User: The target is a bacterial transposase IS110-like N-terminal domain-containing protein.

Target sequence: MDMIRVGIDLAKNVFQVHGIDRSEKAVWRRKPRRSEWLEVLQQTVPLHAEIGMEACGSAHHWARRLQAFGYTVKLIAPQFVKPYVKSNKNDANDAEAICEAMSRPAMRFVAVKRSSSKMCRPFTASAQD

Starting nanobody, numbered sequentially along the chain: EVQLVESGGRLVRTGGSLRLSCAASGFTISDFDMGWFRQAPGKEREVVAAIYDINGYIWHADFVKGRFTISRDNAKNTVYLQMNSLKPEDTAVYYCAAHRRNRNRSSGAGKTYWGQGTQVTVSS

Structure prediction before any mutation:
């Protein structure tokens, strides 16, 4: 199998994945549910493939989990993905756009953030005046 | 139950050679995608080479092409990494990994098993 690059569009309940081979031919397109998508990806994507996502929402969480499996993960700021999104289609086009953007020679990738300590917003005692 | 044990890492001079071994138990290596990864201090773990269960397809990262060779011996249930023309930048902990790529079965598919790693140090 010669899948070398996968673009992933992170949605609320259904993710979109777009995988290409060395010739940039689409060889894998799926819409796995959020609850199963890591299992589907691990079953399909070879260890040497690069995986790309937009650097927004839960992307850093998923990137860390994918890195634990051995994958190379590239995060791309949304403004750099936008030029590759095809008009009039919102299905697999976003995942395809991510896959296209990650191939640019000068693309700047966002560093994957480490798991934060459990430092949520500080608890505010009260707003009494 | 599943175990991967790397061995063979040591200190070598630039230009030297090493052979790493990954002895597997609890599974048959030809049923899994097998890979060598490395992690240098302060860097992300990166894939070096892989040998896949289907047809024994072999892949090497560009940064080791022509210098490193992955192989397997199914009778010994062992995966190897022959490392030649070693450079100081090859200094890292080397990990063996086993990944089961499922053909739509539900039996524990989609898991990656990792060895504990073996240190390779290349001196100038």
């Amino acid at each position: 199998m010669d899948m070398i690059r996968v673009g992933i569009d992170l949605a609320k309940n259904v993710f979109q994945v777009h995988g290409i081979d060395r010739s940039e031919k689409a060889v894998w397109r799926r819409k796995p549910r959020r609850s199963e998508w890591l299992e589907v990806l691990q079953q399909t994507v070879p260890l040497h493939a690069e995986i790309g996502m937009e650097a927004c929402g839960s992307a850093h969480h998923w990137a860390r989990r994918l890195q634990a499996f051995g994958y190379t993960v590239k995060l791309i700021a949304p403004q750099f993905v936008k030029p590759y999104v095809k008009s009039n289609k919102n299905d697999a086009n976003d995942a395809e756009a991510i896959c296209e953007a990650m191939s640019r020679p000068a693309m700047r990738f966002v560093a994957v953030k480490r798991s934060s300590s459990k430092m949520c917003r500080p608890f505010t005692a009260s707003a009494q005046d | 139950e599943v175990q991967l044990v790397e061995s063979g890492g040591r200190l070598v001079r630039t230009g030297g050679s090493l052979r790493l071994s990954c002895a597997a138990s609890g599974f048959t290596i030809s049923d899994f995608d097998m890979g060598w990864f490395r992690q240098a201090p302060g860097k992300e773990r990166e894939v070096v080479a892989a040998i896949y269960d289907i047809n024994g397809y072999i892949w090497h990262a560009d940064f080791v092409k022509g210098r490193f060779t992955i192989s397997r011996d199914n009778a010994k249930n062992t995966v190897y990494l022959q490392m030649n023309s070693l450079k100081p930048e090859d200094t890292a902990v080397y990990y063996c990994a086993a990944h089961r790529r499922n053909r739509n079965r539900s039996s524990g598919a989609g898991k990656t098993y990792w060895g504990q790693g073996t240190q390779v140090t290349v001196s100038s």

All structures and binding outcomes here are computer predictions, not measurements.

What does Y52F do to the binder?

Advisor: Tyr52, in CDR2, rests against the target's Pro46 and His48 and hydrogen-bonds to the backbone and side chain of His48. The mutant comes out behind in the prediction, so the starting design remains the reference. It has no reliable modelled placement, but phenylalanine lacks only the hydroxyl, which suggests that this group's hydrogen bonding matters.

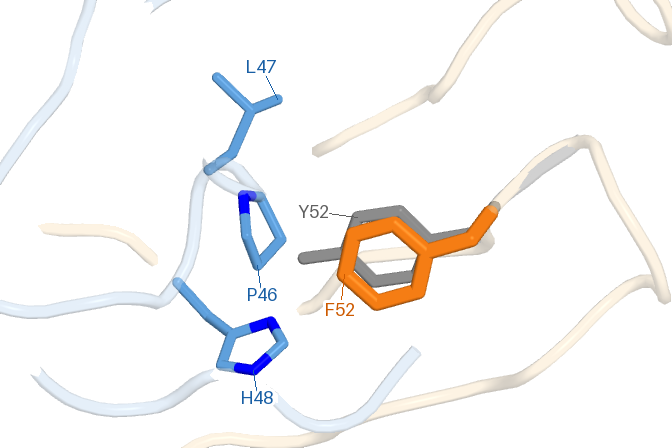
Y52F overlaid on the reference pose, with the old side chain gray, the new one orange, and target Pro46, Leu47 and His48 blue. These views use one predicted model apiece and draw its polar contacts as dashes; the text follows the consensus of the predictions, so the two can differ.

User: What about R100E with N102H?

Advisor: In CDR3, Arg100 only grazes the target's Gln42, and Asn102 its Gln43, both on a helix. Predicted affinity increases greatly, and this mutant becomes the reference. The Glu100 backbone hydrogen-bonds to Gln42, and His102 lies against Gln43. Binder Tyr57 and His99 also gain contact with target Met1 and Phe69, respectively. CDR3 probably fits the helix more closely, though neither edit can be credited alone.

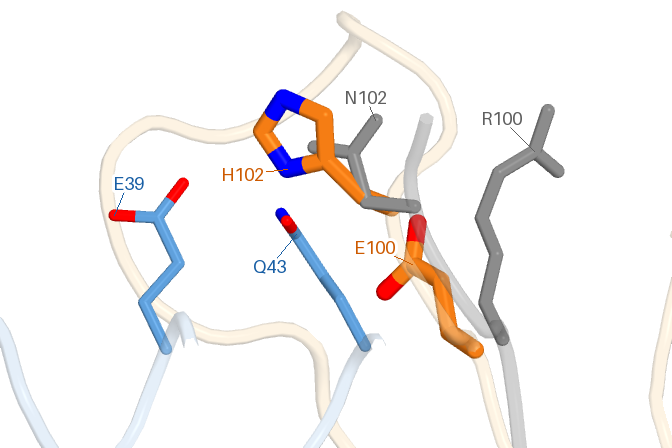
R100E and N102H near target Glu39 and Gln43, with the earlier binder overlaid on the new pose.

User: How does Y57I fare on that background?

Advisor: Tyr57 is the CDR2 residue touching the target's Met1. The mutant comes out ahead in the prediction, and Ile57 is carried forward. It makes no consistent target contact, so the aromatic ring seems dispensable, but the contacts do not explain the gain.

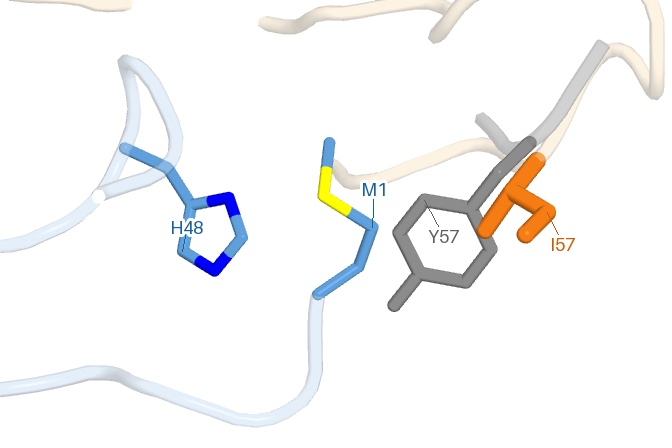
Y57I with target Met1 and His48.

User: And Y52S together with G108H?

Advisor: Tyr52 now touches target Met1, Pro46 and His48, hydrogen-bonding to the Leu47 backbone as well as to His48. Gly108, in CDR3, brushes target Glu39 and Gln43. Predicted affinity decreases sharply, and the reference stands. The new contacts are uncertain. Serine keeps a hydroxyl but is probably too short to reach the same partners, and the added bulk at 108 may also contribute.

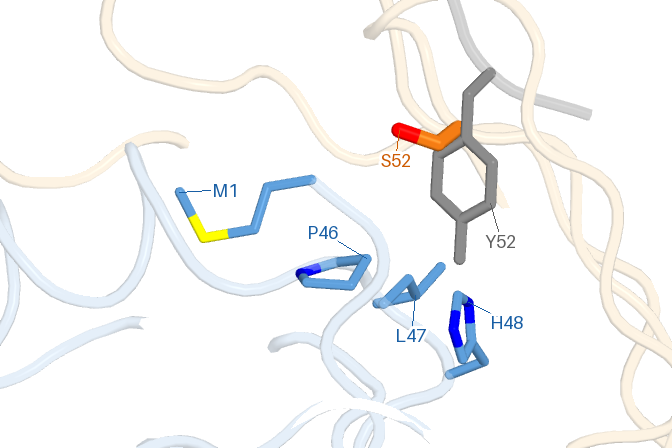
Y52S with target Met1, Pro46, Leu47 and His48.

User: What happens with H99Q and T112V?

Advisor: Both sit in CDR3. His99 hydrogen-bonds to target Gln42 and nestles among Gln42, Leu47 and Phe69, while Thr112 touches Phe69 and bonds to its backbone. This pair comes out far behind in the prediction and is dropped. No dependable binding arrangement emerges. Glutamine removes a flat ring and valine replaces a hydroxyl with a methyl group, so either could be responsible.

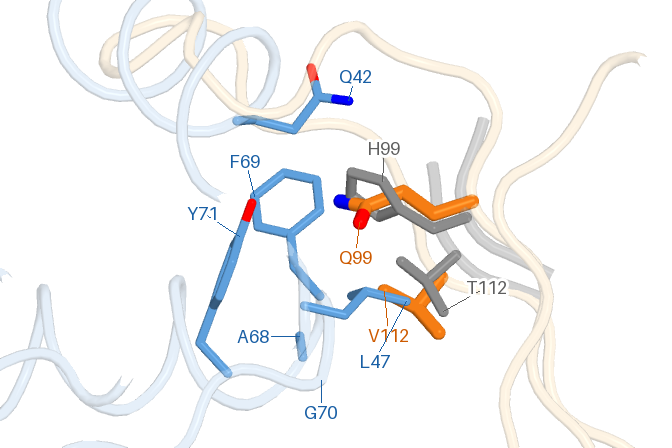
H99Q and T112V overlaid on the reference pose, with target Gln42, Leu47, Ala68, Phe69, Gly70 and Tyr71.

User: What does G110H do?

Advisor: Gly110, in CDR3, hydrogen-bonds through its backbone to target Gln42. The edit brings a large decrease in predicted affinity, so glycine stays. His110 keeps that bond and leans on Gln42, and framework Glu44 gains a bond to target Gln67. However, binder His99 and Glu100 lose hydrogen bonding to Gln42, and His99 loses contact with target Phe69. A side chain here plausibly crowds its neighbours out of position.

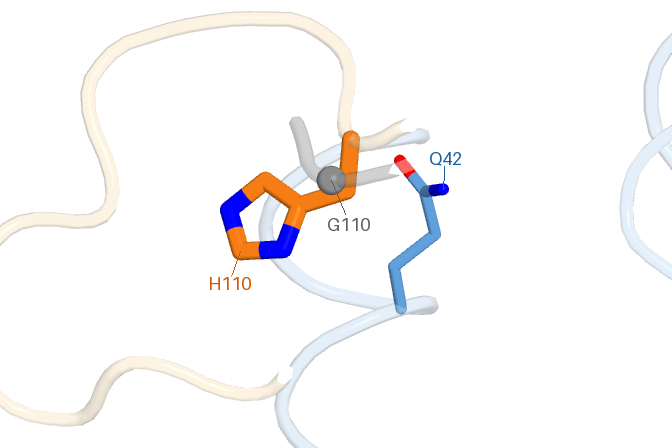
G110H beside target Gln42.

User: How about R101S with R105F?

Advisor: These CDR3 arginines make only glancing contact, Arg101 with target Gln42 and Arg105 with target Glu39. The mutant falls far behind the reference in the prediction and is set aside. It cannot be placed with confidence, and such light contacts explain little. Lost positive charge near Glu39 or an altered loop shape are possible causes.

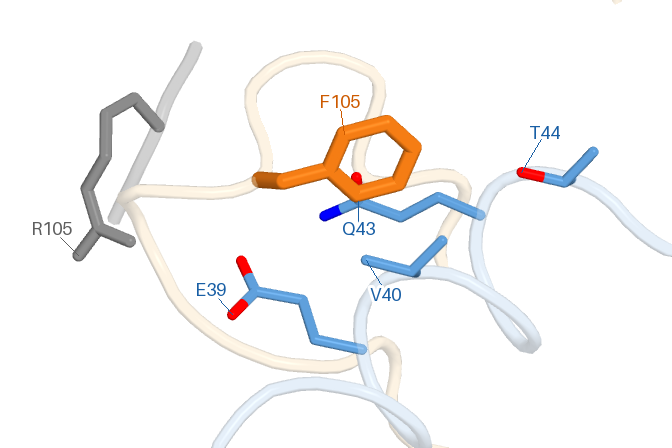
R105F overlaid on the reference pose, with target Glu39, Val40, Gln43 and Thr44.

User: What if H99T accompanies T112V?

Advisor: His99 lies among target Gln42, Leu47 and Phe69, and Thr112 bonds to the Phe69 backbone. Predicted affinity decreases steeply, leaving the reference unchanged. The modelled complex is unreliable. Threonine probably cannot fill the space of the histidine ring, but both mutants at 99 so far share T112V, so the effects cannot be separated.

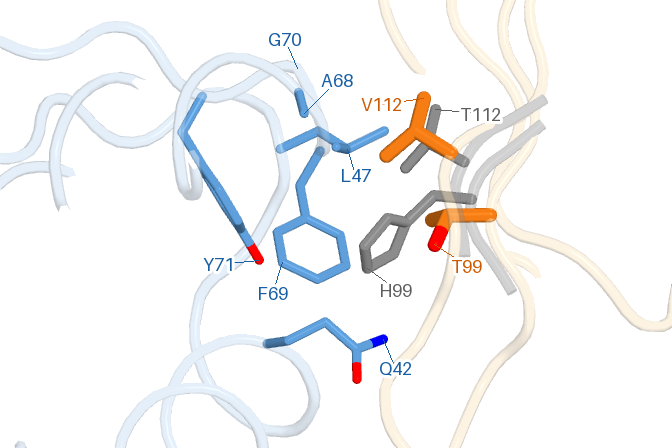
H99T and T112V overlaid on the reference pose, with target Gln42, Leu47, Ala68, Phe69, Gly70 and Tyr71.

User: And H102T with T112K?

Advisor: His102 rests on target Gln43, and Thr112 sits against target Phe69. In the prediction this mutant comes out far behind, and neither edit is kept. Its position on the target is unresolved. A long, charged lysine seems poorly suited to threonine's close backbone bond, although losing the ring at 102 could matter too.

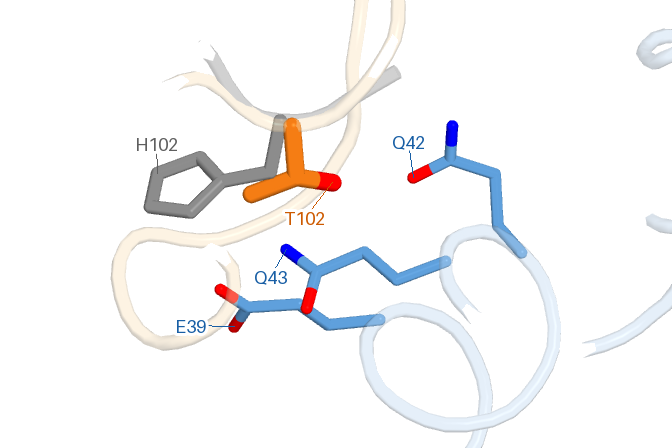
H102T overlaid on the reference pose, with target Glu39, Gln42 and Gln43.

User: What is the effect of W59S?

Advisor: Trp59, in CDR2, presses against the target's His48. Predicted affinity decreases greatly, so tryptophan is retained. There is no trustworthy structure for the mutant complex, but a small polar serine presumably cannot cover His48 as the broad indole ring does.

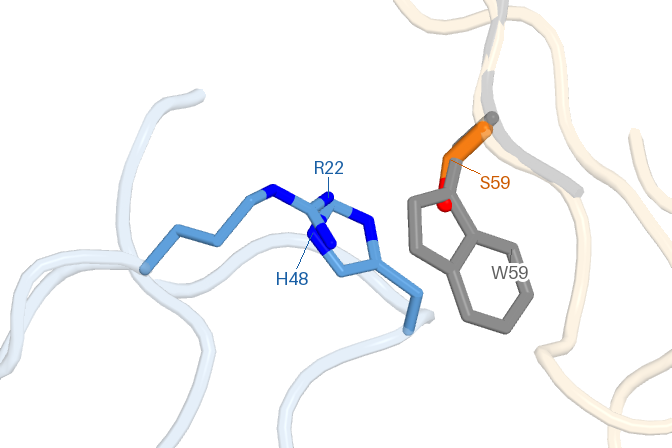
W59S overlaid on the reference pose, with target Arg22 and His48.

User: How do H102P and R105S do together?

Advisor: His102 contacts target Gln43, while Arg105 skims target Glu39. The pair comes out ahead in the prediction and becomes the reference. Pro102 fits against target Glu39, Gln42 and Gln43, Ser105 touches and hydrogen-bonds to target Glu36, and the binder's Asn104 backbone bonds to Gln43. In exchange, the binder gives up His99's bond to the Gln42 backbone, Glu100's backbone bond to Gln42, and Ala109's contact with Glu39. Proline may stiffen the loop along the helix while serine offers a hydroxyl to the acidic Glu36, but their separate shares are unknown.

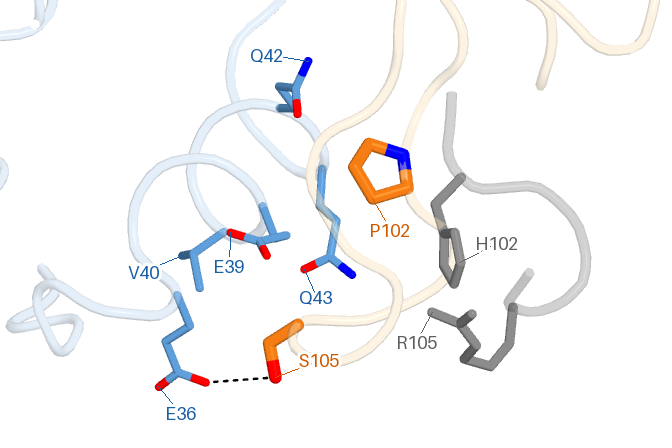
H102P and R105S with target Glu36, Glu39, Val40, Gln42 and Gln43.

User: What about I57P with H99D?

Advisor: Ile57 has no lasting target contact, whereas His99 still touches target Gln42, Leu47 and Phe69. There is a large decrease in predicted affinity, and the reference holds. With no clear bound arrangement, the reasons are tentative: aspartate would put a charge beside hydrophobic residues, and proline could distort CDR2.

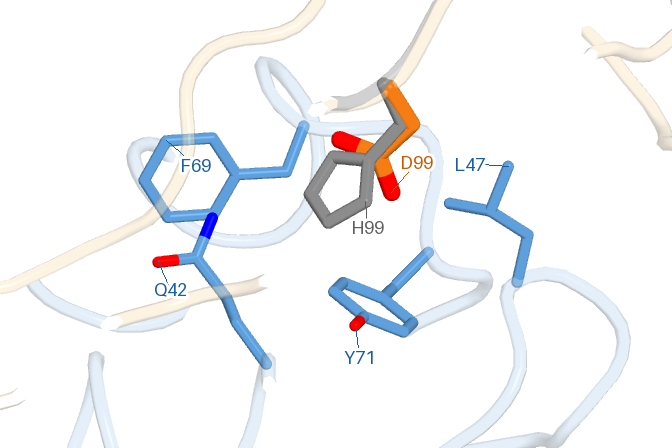
H99D overlaid on the reference pose, with target Gln42, Leu47, Phe69 and Tyr71.

User: What does D33I change?

Advisor: Asp33, in CDR1, only just reaches target Leu47. The mutant comes out behind in the prediction, so aspartate stays. Ile33 is similarly marginal, although binder Phe37 and Tyr52 gain contact with Leu47, and binder Ala109 with target Leu38. These added contacts do not account for the decline.

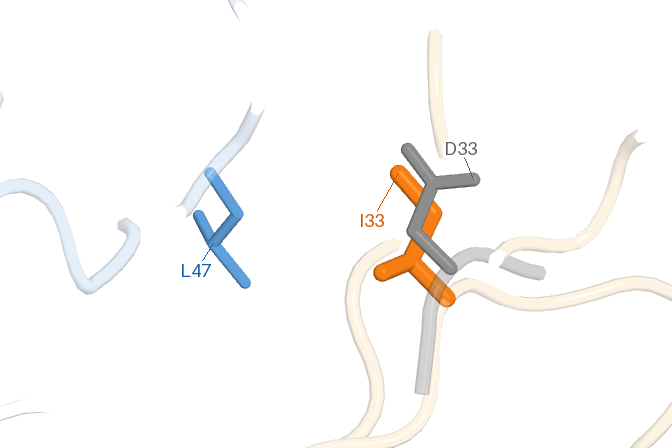
D33I beside target Leu47.

User: And P102T with S105Y?

Advisor: Pro102 lies along target Glu39, Gln42 and Gln43, and Ser105 bonds to target Glu36. Predicted affinity decreases sharply, and both edits are discarded. Thr102 hydrogen-bonds to Gln43, Tyr105 settles against target Val40 and Gln43, and binder Ala109 regains Glu39. These contacts apparently do not make up for proline's fit and the Glu36 bond, though either edit could dominate.

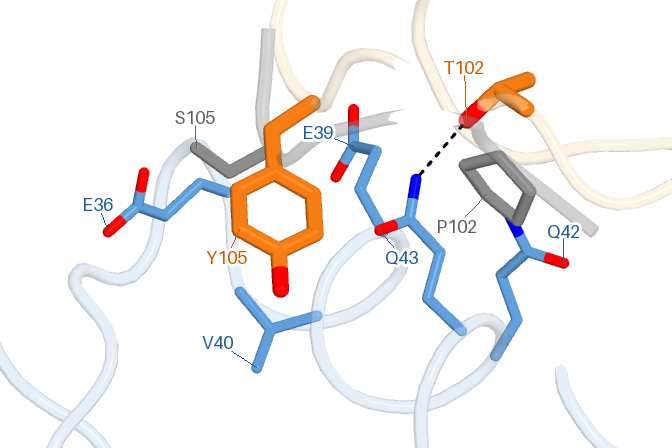
P102T and S105Y with target Glu36, Glu39, Val40, Gln42 and Gln43.

User: What does H99Q do by itself?

Advisor: His99 spans target Gln42, Leu47 and Phe69. Alone, the edit comes out far behind in the prediction, so histidine remains. The new contacts cannot be assigned, but this mutant shows that position 99 is sensitive even with Thr112 intact. Glutamine can also hydrogen-bond, so the ring's shape is probably what counts.

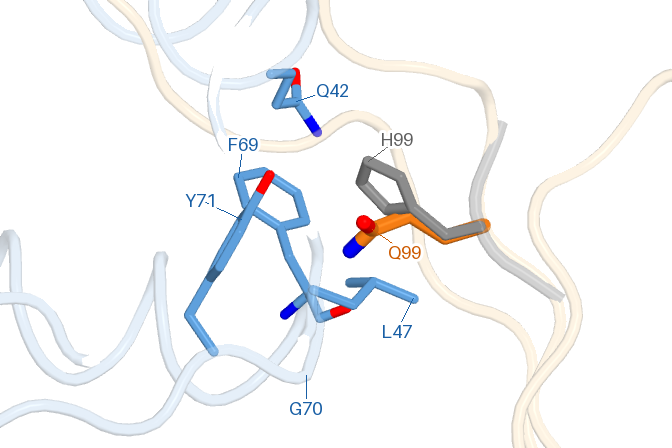
H99Q overlaid on the reference pose, with target Gln42, Leu47, Phe69, Gly70 and Tyr71.

User: How does Y52L compare with the reference?

Advisor: Tyr52 contacts target Pro46 and His48, with hydrogen bonds to His48 and the Leu47 backbone. Predicted affinity decreases greatly, and tyrosine stays. The mutant's placement is doubtful. Leucine offers neither ring nor hydroxyl, and together with the phenylalanine and serine mutants this suggests that the target loop favors a hydroxyl held out on a long, rigid ring.

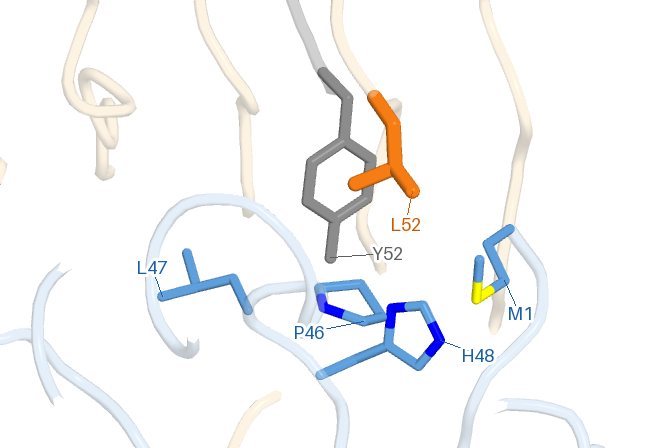
Y52L with target Met1, Pro46, Leu47 and His48.

User: What about I57L with T112N?

Advisor: Ile57 has no regular partner on the target, while Thr112 touches target Phe69 and bonds to its backbone. The prediction puts this mutant far behind, so the reference is unchanged. Leu57 also lacks a steady contact. Asn112 still touches Phe69 but bonds to the backbone of target Ala68 instead, and binder His99 picks up target Tyr71. The shifted bond is a plausible cause, though an effect of Leu57 cannot be excluded.

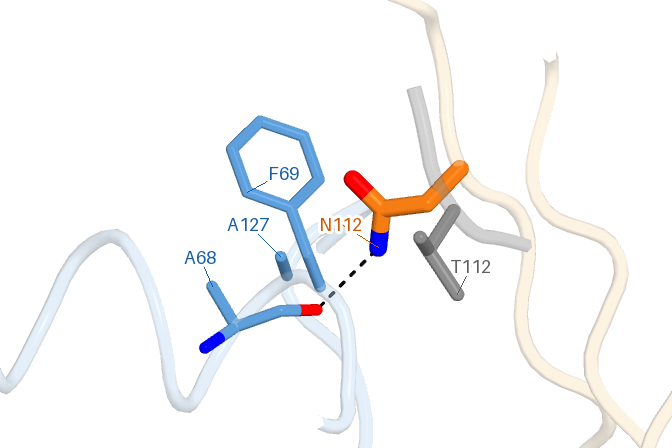
T112N with target Ala68, Phe69 and Ala127.

User: Which design ranks highest overall, and what does this target want from a binder?

Advisor: The best design carries Y57I, R100E, N102P and R105S relative to the start. It comes out far ahead of the start in the prediction, with a confidently modelled interface.

Its sequence: EVQLVESGGRLVRTGGSLRLSCAASGFTISDFDMGWFRQAPGKEREVVAAIYDINGIIWHADFVKGRFTISRDNAKNTVYLQMNSLKPEDTAVYYCAAHERPRNSSSGAGKTYWGQGTQVTVSS

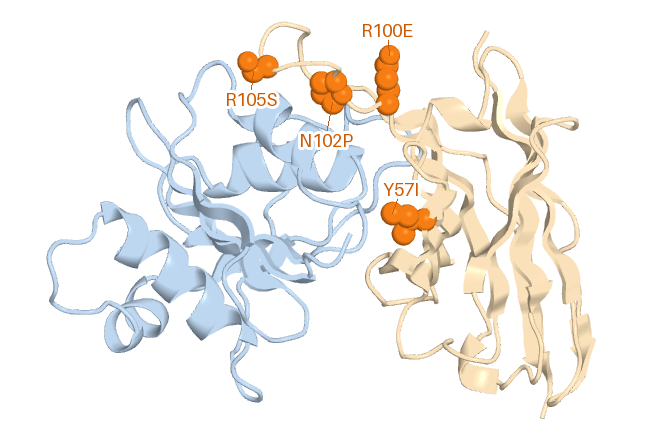
The whole final complex, with the target pale blue, the binder pale orange and side chains that differ from the start as orange spheres.

The predictions favor aromatic side chains at the target loop from Pro46 to His48. Binder Tyr52 supplies a ring and a hydrogen-bonding hydroxyl, while Trp59 and framework Val47 lie against His48.

Around target Phe69, they favor histidine at binder position 99, bridging to Gln42 and Leu47, and probably threonine at 112 for its backbone bond, although Thr112 is only ever changed alongside another residue. The framework helps here too: Phe37 and Trp114 touch target Gly70, and Arg45 and Trp114 bond to the backbones of target Gln67 and Ala68, respectively.

From target Glu36 to Gln43, they favor compact CDR3 residues: glycine at 110, and proline at 102 paired with serine at 105, with Arg101 and Asn104 also meeting Gln43. Glu100, which arrives in a paired edit, and Ile57 are favored without a steady contact of their own in the final model.

The predictions argue against replacing Tyr52, Trp59 or His99, adding bulk at 110, or putting isoleucine at 33. Aromatic residues at 105 also look unfavorable, though only paired edits support that. Extra contacts alone do not ensure higher predicted affinity, especially when they displace existing hydrogen bonds.